A patch of helices joined by a short loop poses a mixed chemical problem: a binder must cover its nonpolar side chains while replacing the water it strips from polar groups. Here that patch belonged to a Phyllobacteriaceae DNA-binding transcriptional repressor of flagellar, motility and chemotaxis genes, and the binder was a nanobody. All structures, and all judgments of whether binding rose or fell, were computed rather than measured.

Target sequence, possibly one domain of the protein: MNAPLNHPLPLLDLDVLRTFVAIAETGSFTTAANAVFRTPSAVSMQIKKLEDILGRSVFARDARSVTLTTDGEMLLGYARRLLSINREVVSKFIIPDIVGVVRLGSPDDYGERVLHMS

Starting nanobody: QVQLVESGGGLVQPGGSLRLSCAASGFTVSDARMGWFRQDPGKEREFVAALAGSSGFTAYADSVKGRFTISRDNAKNTLYLQMNNPKPEDTAVYYCARATGGGDVRDPSAYDYWGQGTQVTVSS

Co-folded model of the target and the binder:
């Protein structure tokens, strides 16, 4: 099916990009699924949908271990940037009330506690 | 030359707390795939926690969920394990590790750089 004359490019779902990065960085669909609070089958469906939208595979078909394709390596760079911008935006609104301007400097206060996820 | 140096181990009472540190050199912790493992004498290394990649995804062994927290300080290039409410079964040598290749961050075979370990003893 041909795109219309003014057809907009698809929007990538940030939740799906987060799942993609989780798989790439943890090295496991199962570990990533736990990290994003989904089942492994739901995670696999998210990746299939992502690959359908892009028209490219982002993970190799090797069943033994998680391996990015060349397109997957390129996407990983962009996905990290998009997720970083999303975190920055959200942190402007959802940072818990903190006593004064003091951050305790503990290893846990890099914003890893802004949301339930890392 | 990658180096990982653990510190902060020692004797702790059940219900107390202890923070382990892993000072890293030769690479940047901020986007690394890092883990904490522990080992009793004569046993295999057991996964404790991982902090993976620049997005900071975490994974925990079921036995430590809700009690231990992995974190990092990018300015100090240091990985941490905060051990709250430790139990006698948490007694072990704790190792910091880095994985440079693929593989599941929960699997010790995915890791190619290891520290020398720090002893944690939980006594009654």
């Amino acid at each position: 099916m041909n795109a219309p004359l003014n057809h907009p490019l698809p929007l990538l779902d940030l939740d799906v990009l987060r799942t993609f990065v989780a798989i790439a960085e943890t090295g496991s669909f199962t570990t990533a699924a736990n990290a994003v609070f989904r089942t492994p089958s739901a995670v696999s469906m998210q990746i299939k949908k992502l690959e359908d939208i892009l028209g490219r595979s982002v993970f190799a078909r090797d069943a033994r271990s998680v391996t990015l394709t060349t397109d997957g390596e390129m996407l990983l760079g962009y996905a990290r940037r998009l997720l970083s911008i999303n975190r920055e935006v959200v942190s402007k609104f959802i940072i818990p009330d903190i006593v004064g301007v003091v951050r305790l400097g503990s290893p846990d206060d890099y914003g890893e506690r802004v949301l339930h996820m890392s | 030359q990658v180096q990982l140096v653990e510190s902060g181990g020692g004797l702790v009472q059940p219900g107390g707390s202890l923070r382990l540190s892993c000072a890293a050199s030769g690479f940047t912790v901020s986007d690394a795939r890092m883990g904490w493992f522990r080992q009793d004498p004569g046993k295999e290394r057991e996964f404790v926690a991982a902090l993976a990649g620049s997005s900071g995804f975490t994974a925990y062994a079921d036995s430590v969920k809700g009690r231990f927290t992995i974190s990092r300080d990018n300015a100090k290039n240091t990985l941490y394990l905060q051990m709250n409410n430790p139990k006698p079964e948490d007694t072990a040598v704790y190792y910091c590790a880095r994985a440079t290749g693929g593989g599941d961050v929960r699997d010790p075979s995915a890791y190619d750089y290891w520290g020398q370990g720090t002893q944690v003893t939980v006594s009654s």

Numbering runs sequentially along each chain, without an antibody scheme. Each step altered the best design so far, called the parent, at positions in the nanobody's binding loops, CDR1 to CDR3.

The first step, S54A, removed a hydroxyl from a CDR2 serine that only grazed target E25 and R80. In simulations of the complex, the variant was predicted to bind far less favorably than the parent and was dropped. It found no reliable placement on the target, a loss that the serine's faint contacts did not explain.

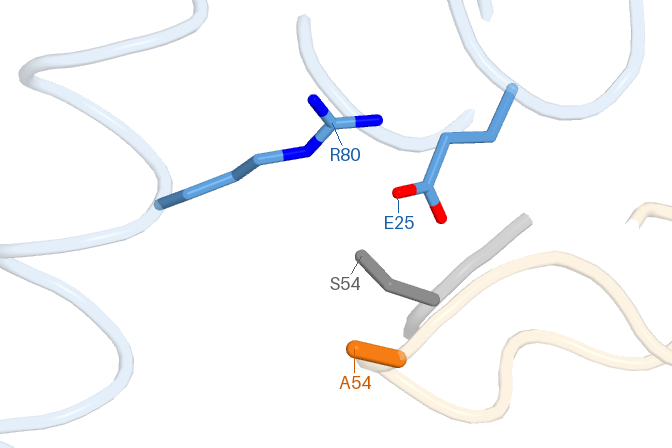
S54A beside target E25 and R80, with the old side chain in gray, the new one in orange and target residues in blue. Dashes in these pictures mark polar contacts in a single prediction; a bond that most other predictions lack is treated as absent in the text.

Step 2 combined G53E and A59W in CDR2, where the glycine brushed target E25 and the alanine brushed target T31. Modelled with the target, the variant seemed a much weaker binder and was set aside. No dependable complex emerged. The glutamate may have been repelled by target E25, or the tryptophan may have been too large.

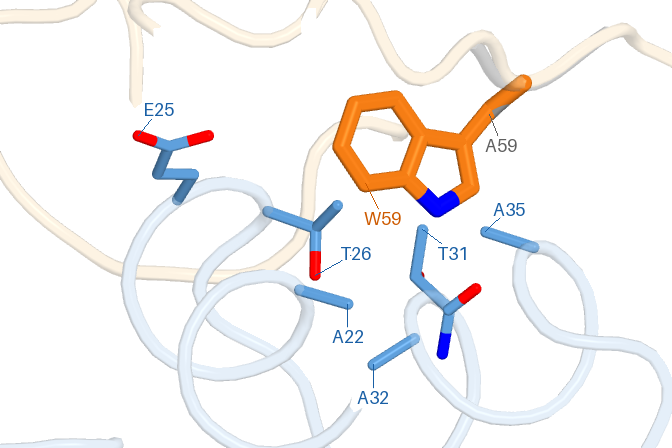
A59W laid onto the parent's pose, near target T26, T31 and A35.

Step 3 made G103H and D104Y in CDR3. G103 lay lightly against target T26 and G27, while D104 hydrogen-bonded to target S28 and T31 and rested on the former. The predicted interface was far worse, so the parent stayed. The variant's position was uncertain; plausibly, two rings crowded the target's loop while the aspartate's bonds were lost.

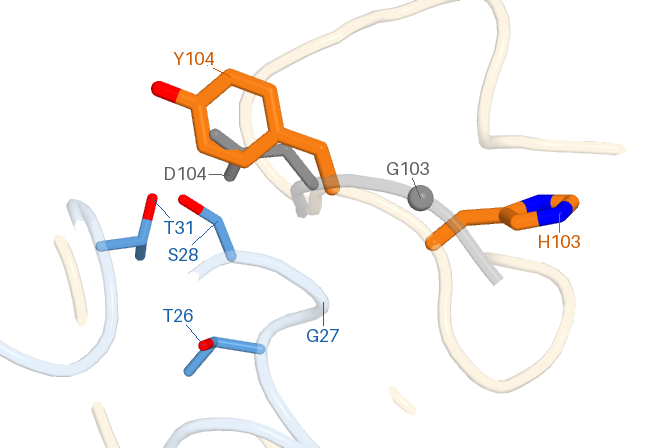
G103H and D104Y overlaid on the parent's pose, with target T26, G27, S28 and T31.

Step 4 introduced R33Y and V105Y. R33, in CDR1, hydrogen-bonded to the backbone of target E25 and T26. V105, in CDR3, leaned on target T26 and shared a backbone-to-backbone hydrogen bond with it. Predicted binding was far poorer than the parent's, and neither substitution was kept. No trustworthy arrangement was found. Tyrosine probably could not reproduce arginine's bonds, although bulk at position 105 could equally have been responsible.

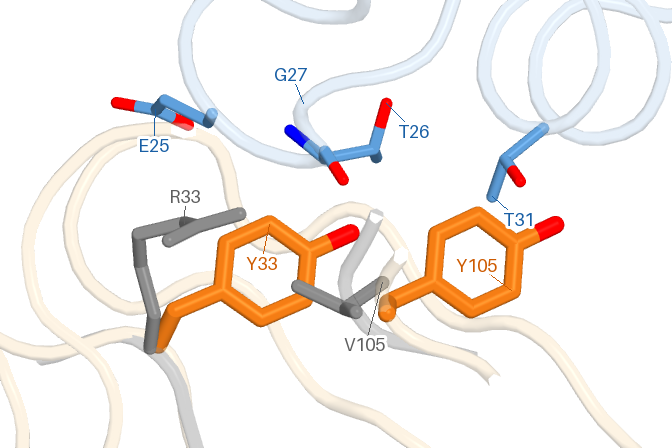
R33Y and V105Y placed on the parent's pose, with target E25, T26, G27 and T31.

Step 5, D104N, exchanged the carboxylate that bonded to target S28 and T31 for an amide. Our model estimated that this greatly diminished binding, and D104 stayed. The variant could not be placed reliably. Because the two side chains are nearly the same shape, the result suggested that the target's hydroxyls preferred a charged acceptor.

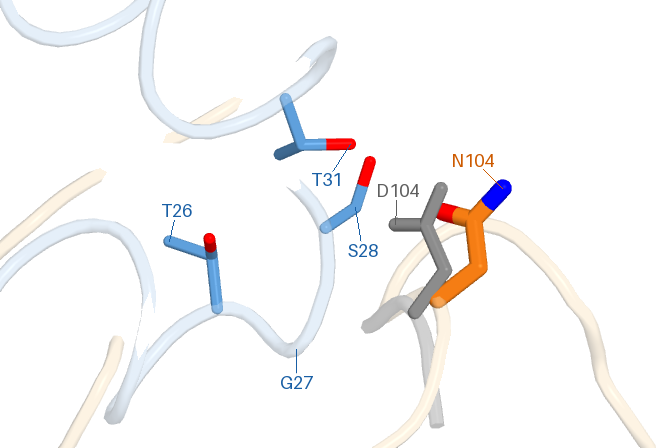
D104N superimposed on the parent's pose, near target S28 and T31.

Step 6, S55L, replaced a CDR2 serine that just reached target V21, E25 and R87. In simulations, the variant was predicted to bind far more favorably, and it became the parent. The leucine settled against target V21 and L83. As the nanobody shifted, its F57 gained contact with target E25 and its A52 lost contact with target T26. Burying two nonpolar helix residues that serine had left largely uncovered was the likely benefit.

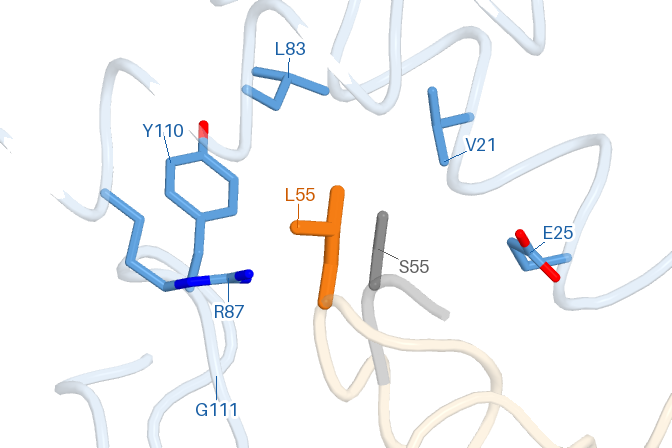
S55L among target V21, E25, L83 and R87.

Step 7 paired G103K with V105Y, changing the glycine beside target T26 and G27 and the valine held against target T26. The modelled variant appeared much weaker and was discarded. It had no well-defined binding position. Both sites had now been enlarged twice with poor results, which hinted at limited room, though neither change had been isolated.

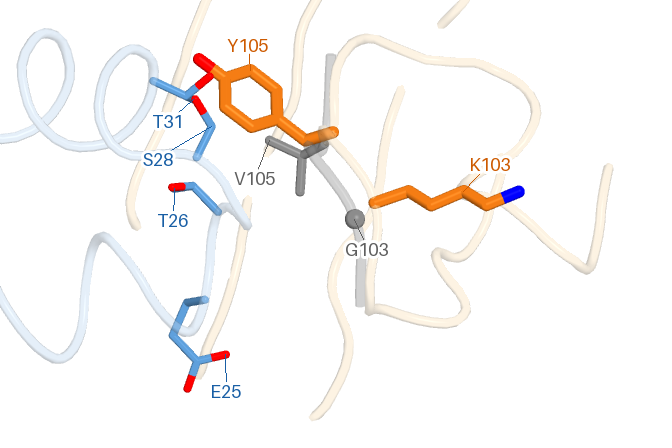
G103K and V105Y laid onto the parent's pose, with target E25, T26, S28 and T31.

Step 8 made L55F and F57R in CDR2. L55 covered target V21 and L83, and F57 spread across target R18, V21, A22, E25, A35 and V36. The computed interface was far worse, leaving the parent unchanged. No credible complex was obtained. Burying a charge on that largely nonpolar surface was probably costly, and the ring at position 55 may also have fitted badly.

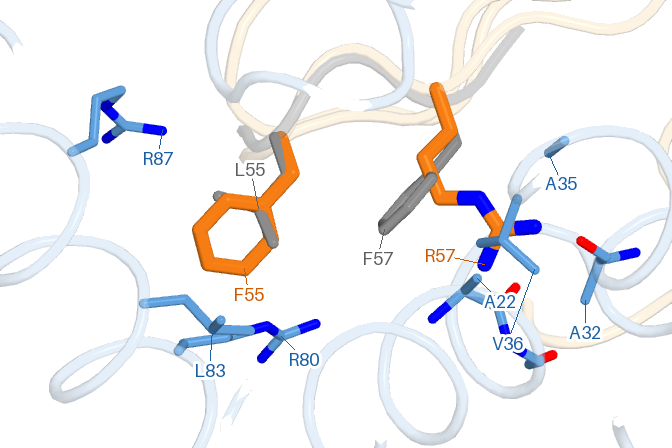
L55F and F57R overlaid on the parent's pose, near target A22, A35, V36 and L83.

Step 9, T58F, enlarged a CDR2 threonine in marginal contact with target A35. Binding was predicted to be worse than the parent's, and the substitution was dropped. The nanobody shifted, but the phenylalanine still only skimmed target A35. Its extra surface apparently bought nothing, and the contacts gave no clear reason for the decline.

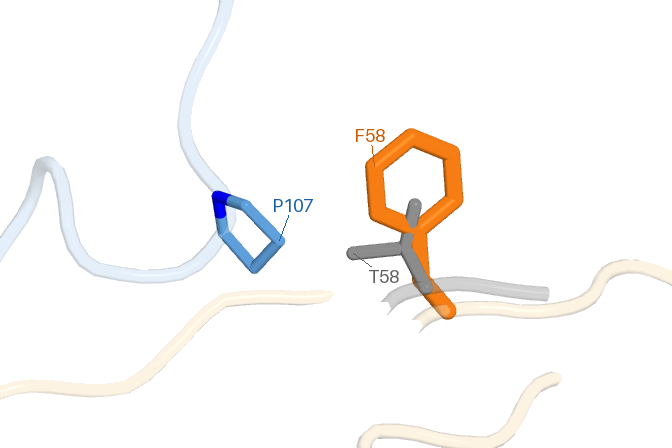
T58F, shown with target P107.

Step 10, R33K, kept the positive charge of the CDR1 arginine, which in this parent lay against target E25 and bonded to its backbone. Our model estimated a large loss of binding, so R33 remained. In a shifted complex, lysine preserved both interactions and added a bond to the backbone of target A24. The contacts therefore did not explain the loss. Arginine's flat, multi-donor end group may have offered better geometry; an added hydrogen bond need not mean a better interface.

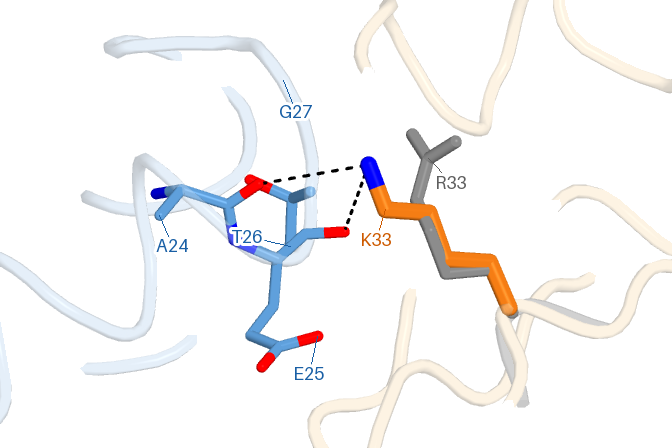
R33K beside target A24, E25, T26 and G27.

Step 11 combined S54A with F57V. The serine now grazed target R87, while the phenylalanine spanned the helical surface around target A22 and A35. The simulated variant was expected to bind far less favorably and was not kept. A54 made only faint contacts, V57 packed against just target A22 and T26, and the nanobody moved so that R33 no longer rested on target E25. Losing the ring's coverage was a likely cause, but S54A had also fared badly alone.

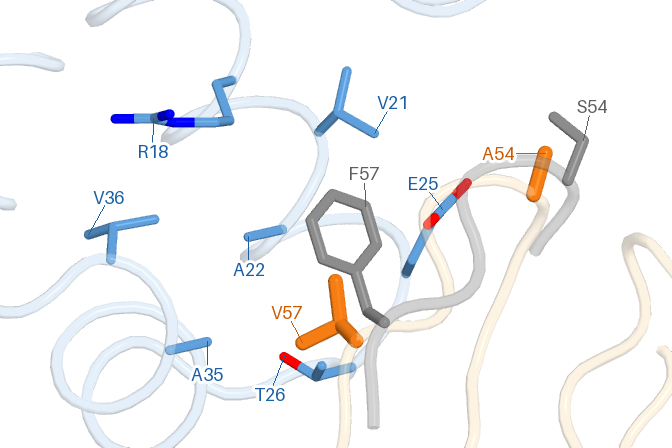
F57V and S54A, with target R18, V21, A22, E25, T26, A35 and V36.

Step 12 made S54N and D104N, altering the serine near target R87 and the aspartate bonded to target S28 and T31. Modelled in the complex, the variant seemed weaker, and the parent stood. N54 gained a hydrogen bond to target R87, but N104 lost both of the aspartate's bonds, and a shift cost R33 its packing on target E25. The new bond apparently failed to repay those losses, consistent with the result for D104N alone.

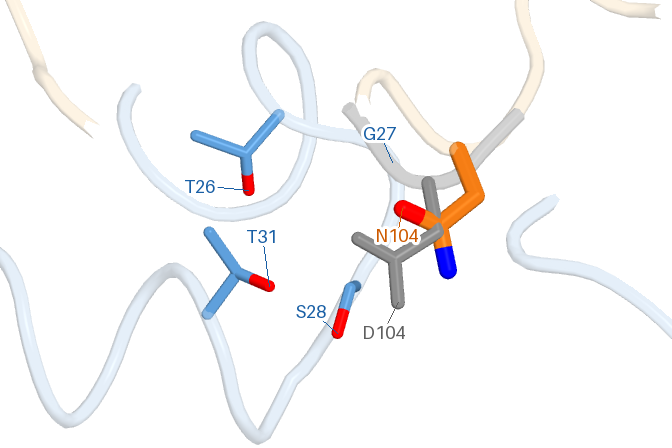
D104N beside target T26, G27, S28 and T31.

Step 13 introduced T58L and V105I. The threonine brushed target A35, and the valine met target T26 through both backbone and side chain. The predicted interface was better, and both substitutions entered the parent. After a shift, I105 retained the valine's interactions and also reached target T31, whereas L58 remained peripheral. One extra carbon may have filled a small gap where tyrosine was too bulky, although the gain could not be assigned to either substitution alone.

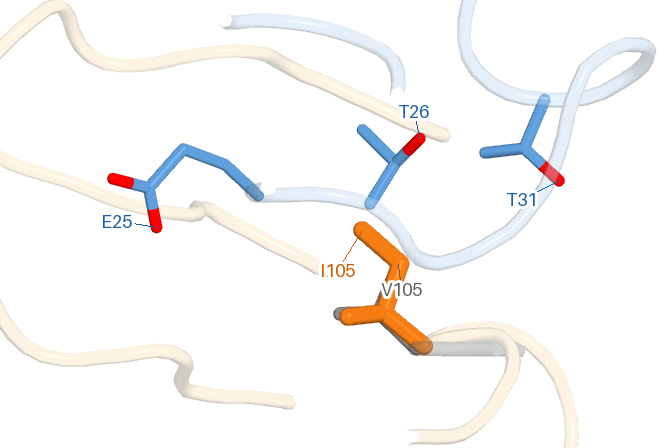
V105I with target E25, T26 and T31.

Step 14, I105P, replaced the isoleucine that lay against target T26 and T31 and bonded to the former's backbone. Expected binding was far worse, so I105 stayed. No reliable complex was found. Proline lacks a backbone NH and restricts the chain's shape, so it probably disrupted the pairing of the two backbones.

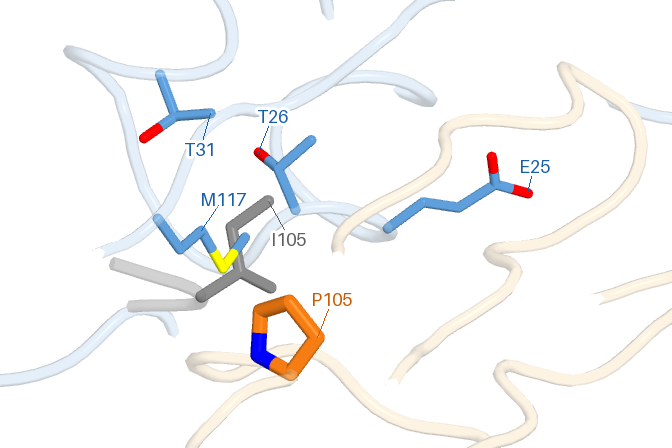
I105P near target E25, T26 and T31.

Step 15, F57L, put a smaller hydrophobic side chain in place of the ring covering target R18, V21, A22, E25 and A35. Our model estimated sharply diminished binding, and F57 was retained. Leucine reached only target A22, T26 and A35. In the shifted complex, S54 gained hydrogen bonds to target E25, but L55 left target L83 and D104 lost its bond to target S28. Hydrophobicity alone seemed insufficient: the broad ring may also have positioned the rest of the interface.

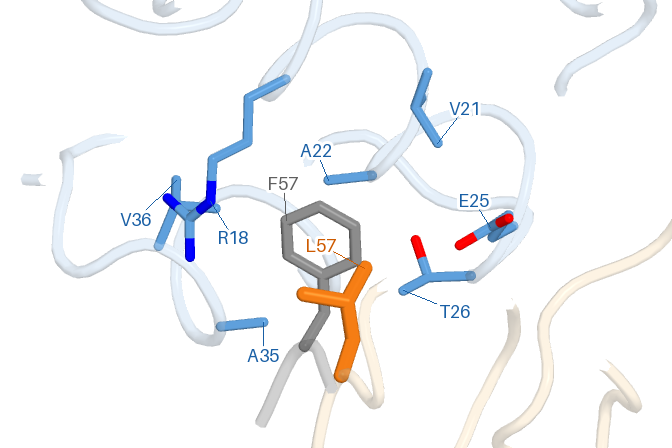
F57L among target R18, V21, A22, E25, T26, A35 and V36.

Step 16 paired A59N in CDR2 with R106I in CDR3. The alanine had scarcely met target T31, while the arginine rested against it. In simulations the variant was predicted to bind more favorably, and both substitutions were carried forward. With the nanobody repositioned, N59 packed against target T31 and hydrogen-bonded to its backbone and to target N34; I106 made little contact. The compact amide plausibly satisfied polar groups beyond alanine's reach, though its effect was not separated from that of removing the arginine.

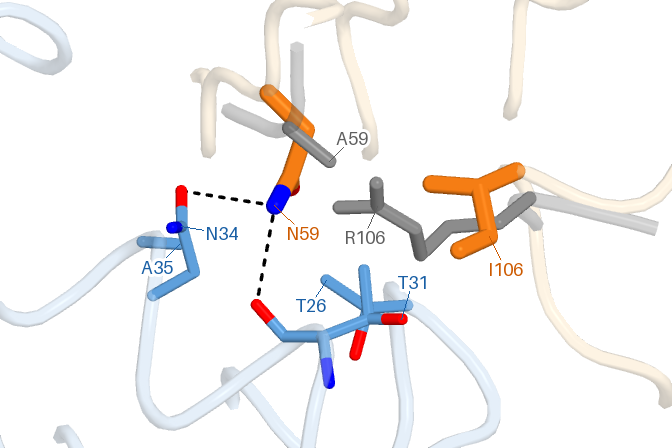
A59N and R106I, with target T26, T31, N34 and A35.

Step 17 made F57P and L58I, changing the ring on the target's helices and its neighbor at the edge of target A35. The modelled variant looked much weaker and was rejected. Its placement was unresolved. Proline probably sacrificed the ring's packing and may have distorted CDR2, while the part played by L58I remained unknown.

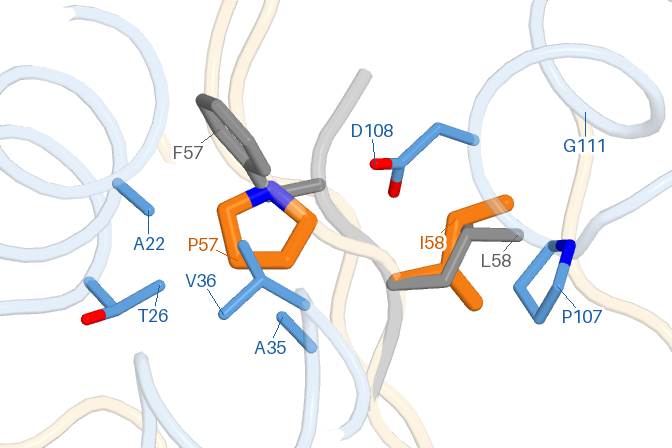
F57P and L58I laid onto the parent's pose, near target A22, T26, A35 and V36.

Step 18 combined A52F in CDR2 with G103N. The alanine sat against target E25, and the glycine skirted target T26 and G27. The computed interface was far worse, and the parent was kept. No convincing complex emerged. Either small residue may have been needed for close approach, and glycine may also have allowed a backbone turn that other residues resist.

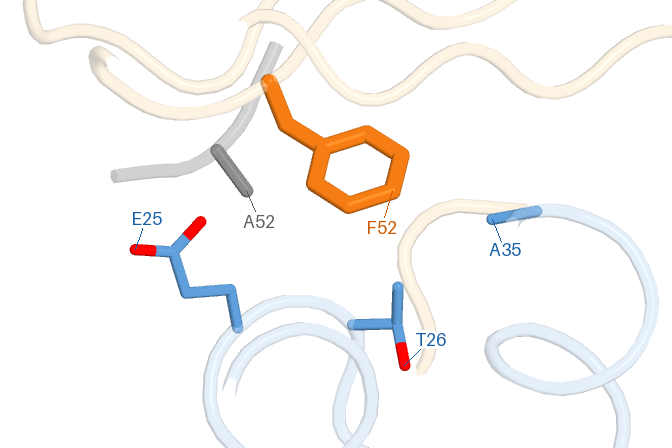
A52F beside target E25, T26 and A35.

The best design overall came from step 16 and carried S55L, T58L, A59N, V105I and R106I. It was predicted to bind far better than the starting nanobody, and its interface was modelled with confidence.

Final sequence: QVQLVESGGGLVQPGGSLRLSCAASGFTVSDARMGWFRQDPGKEREFVAALAGSLGFLNYADSVKGRFTISRDNAKNTLYLQMNNPKPEDTAVYYCARATGGGDIIDPSAYDYWGQGTQVTVSS

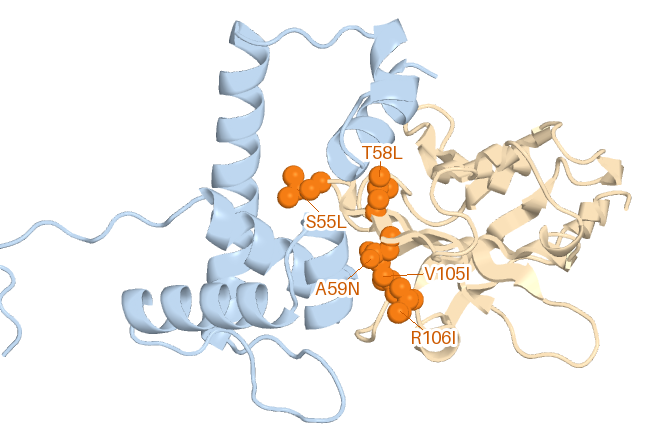
The whole final complex, with the target in pale blue, the nanobody in pale orange and side chains that differ from the start as orange spheres.

Against this target, the predictions favored nonpolar cover for the helices and precise hydrogen bonding around the loop. The cover came from a broad aromatic ring at binder position 57 and a leucine at 55 reaching target V21 and L83, the only substitution that improved the design on its own. For hydrogen bonding, they favored arginine at 33 against the backbone of target E25, aspartate at 104 facing target S28 and T31, and a branched aliphatic residue at 105 whose backbone could pair with target T26. Isoleucine at 105 and asparagine at 59 both added contacts around target T31, although each was tested only alongside another substitution.

The predictions disfavored smaller or charged replacements for F57, proline at 105, and even the conservative-looking R33K, D104N and S54A. Variants that enlarged binder positions 52, 53 or 103, or put large rings at 59 or 105, also fared poorly. Those changes always came in pairs, so the case for avoiding bulk there was more tentative.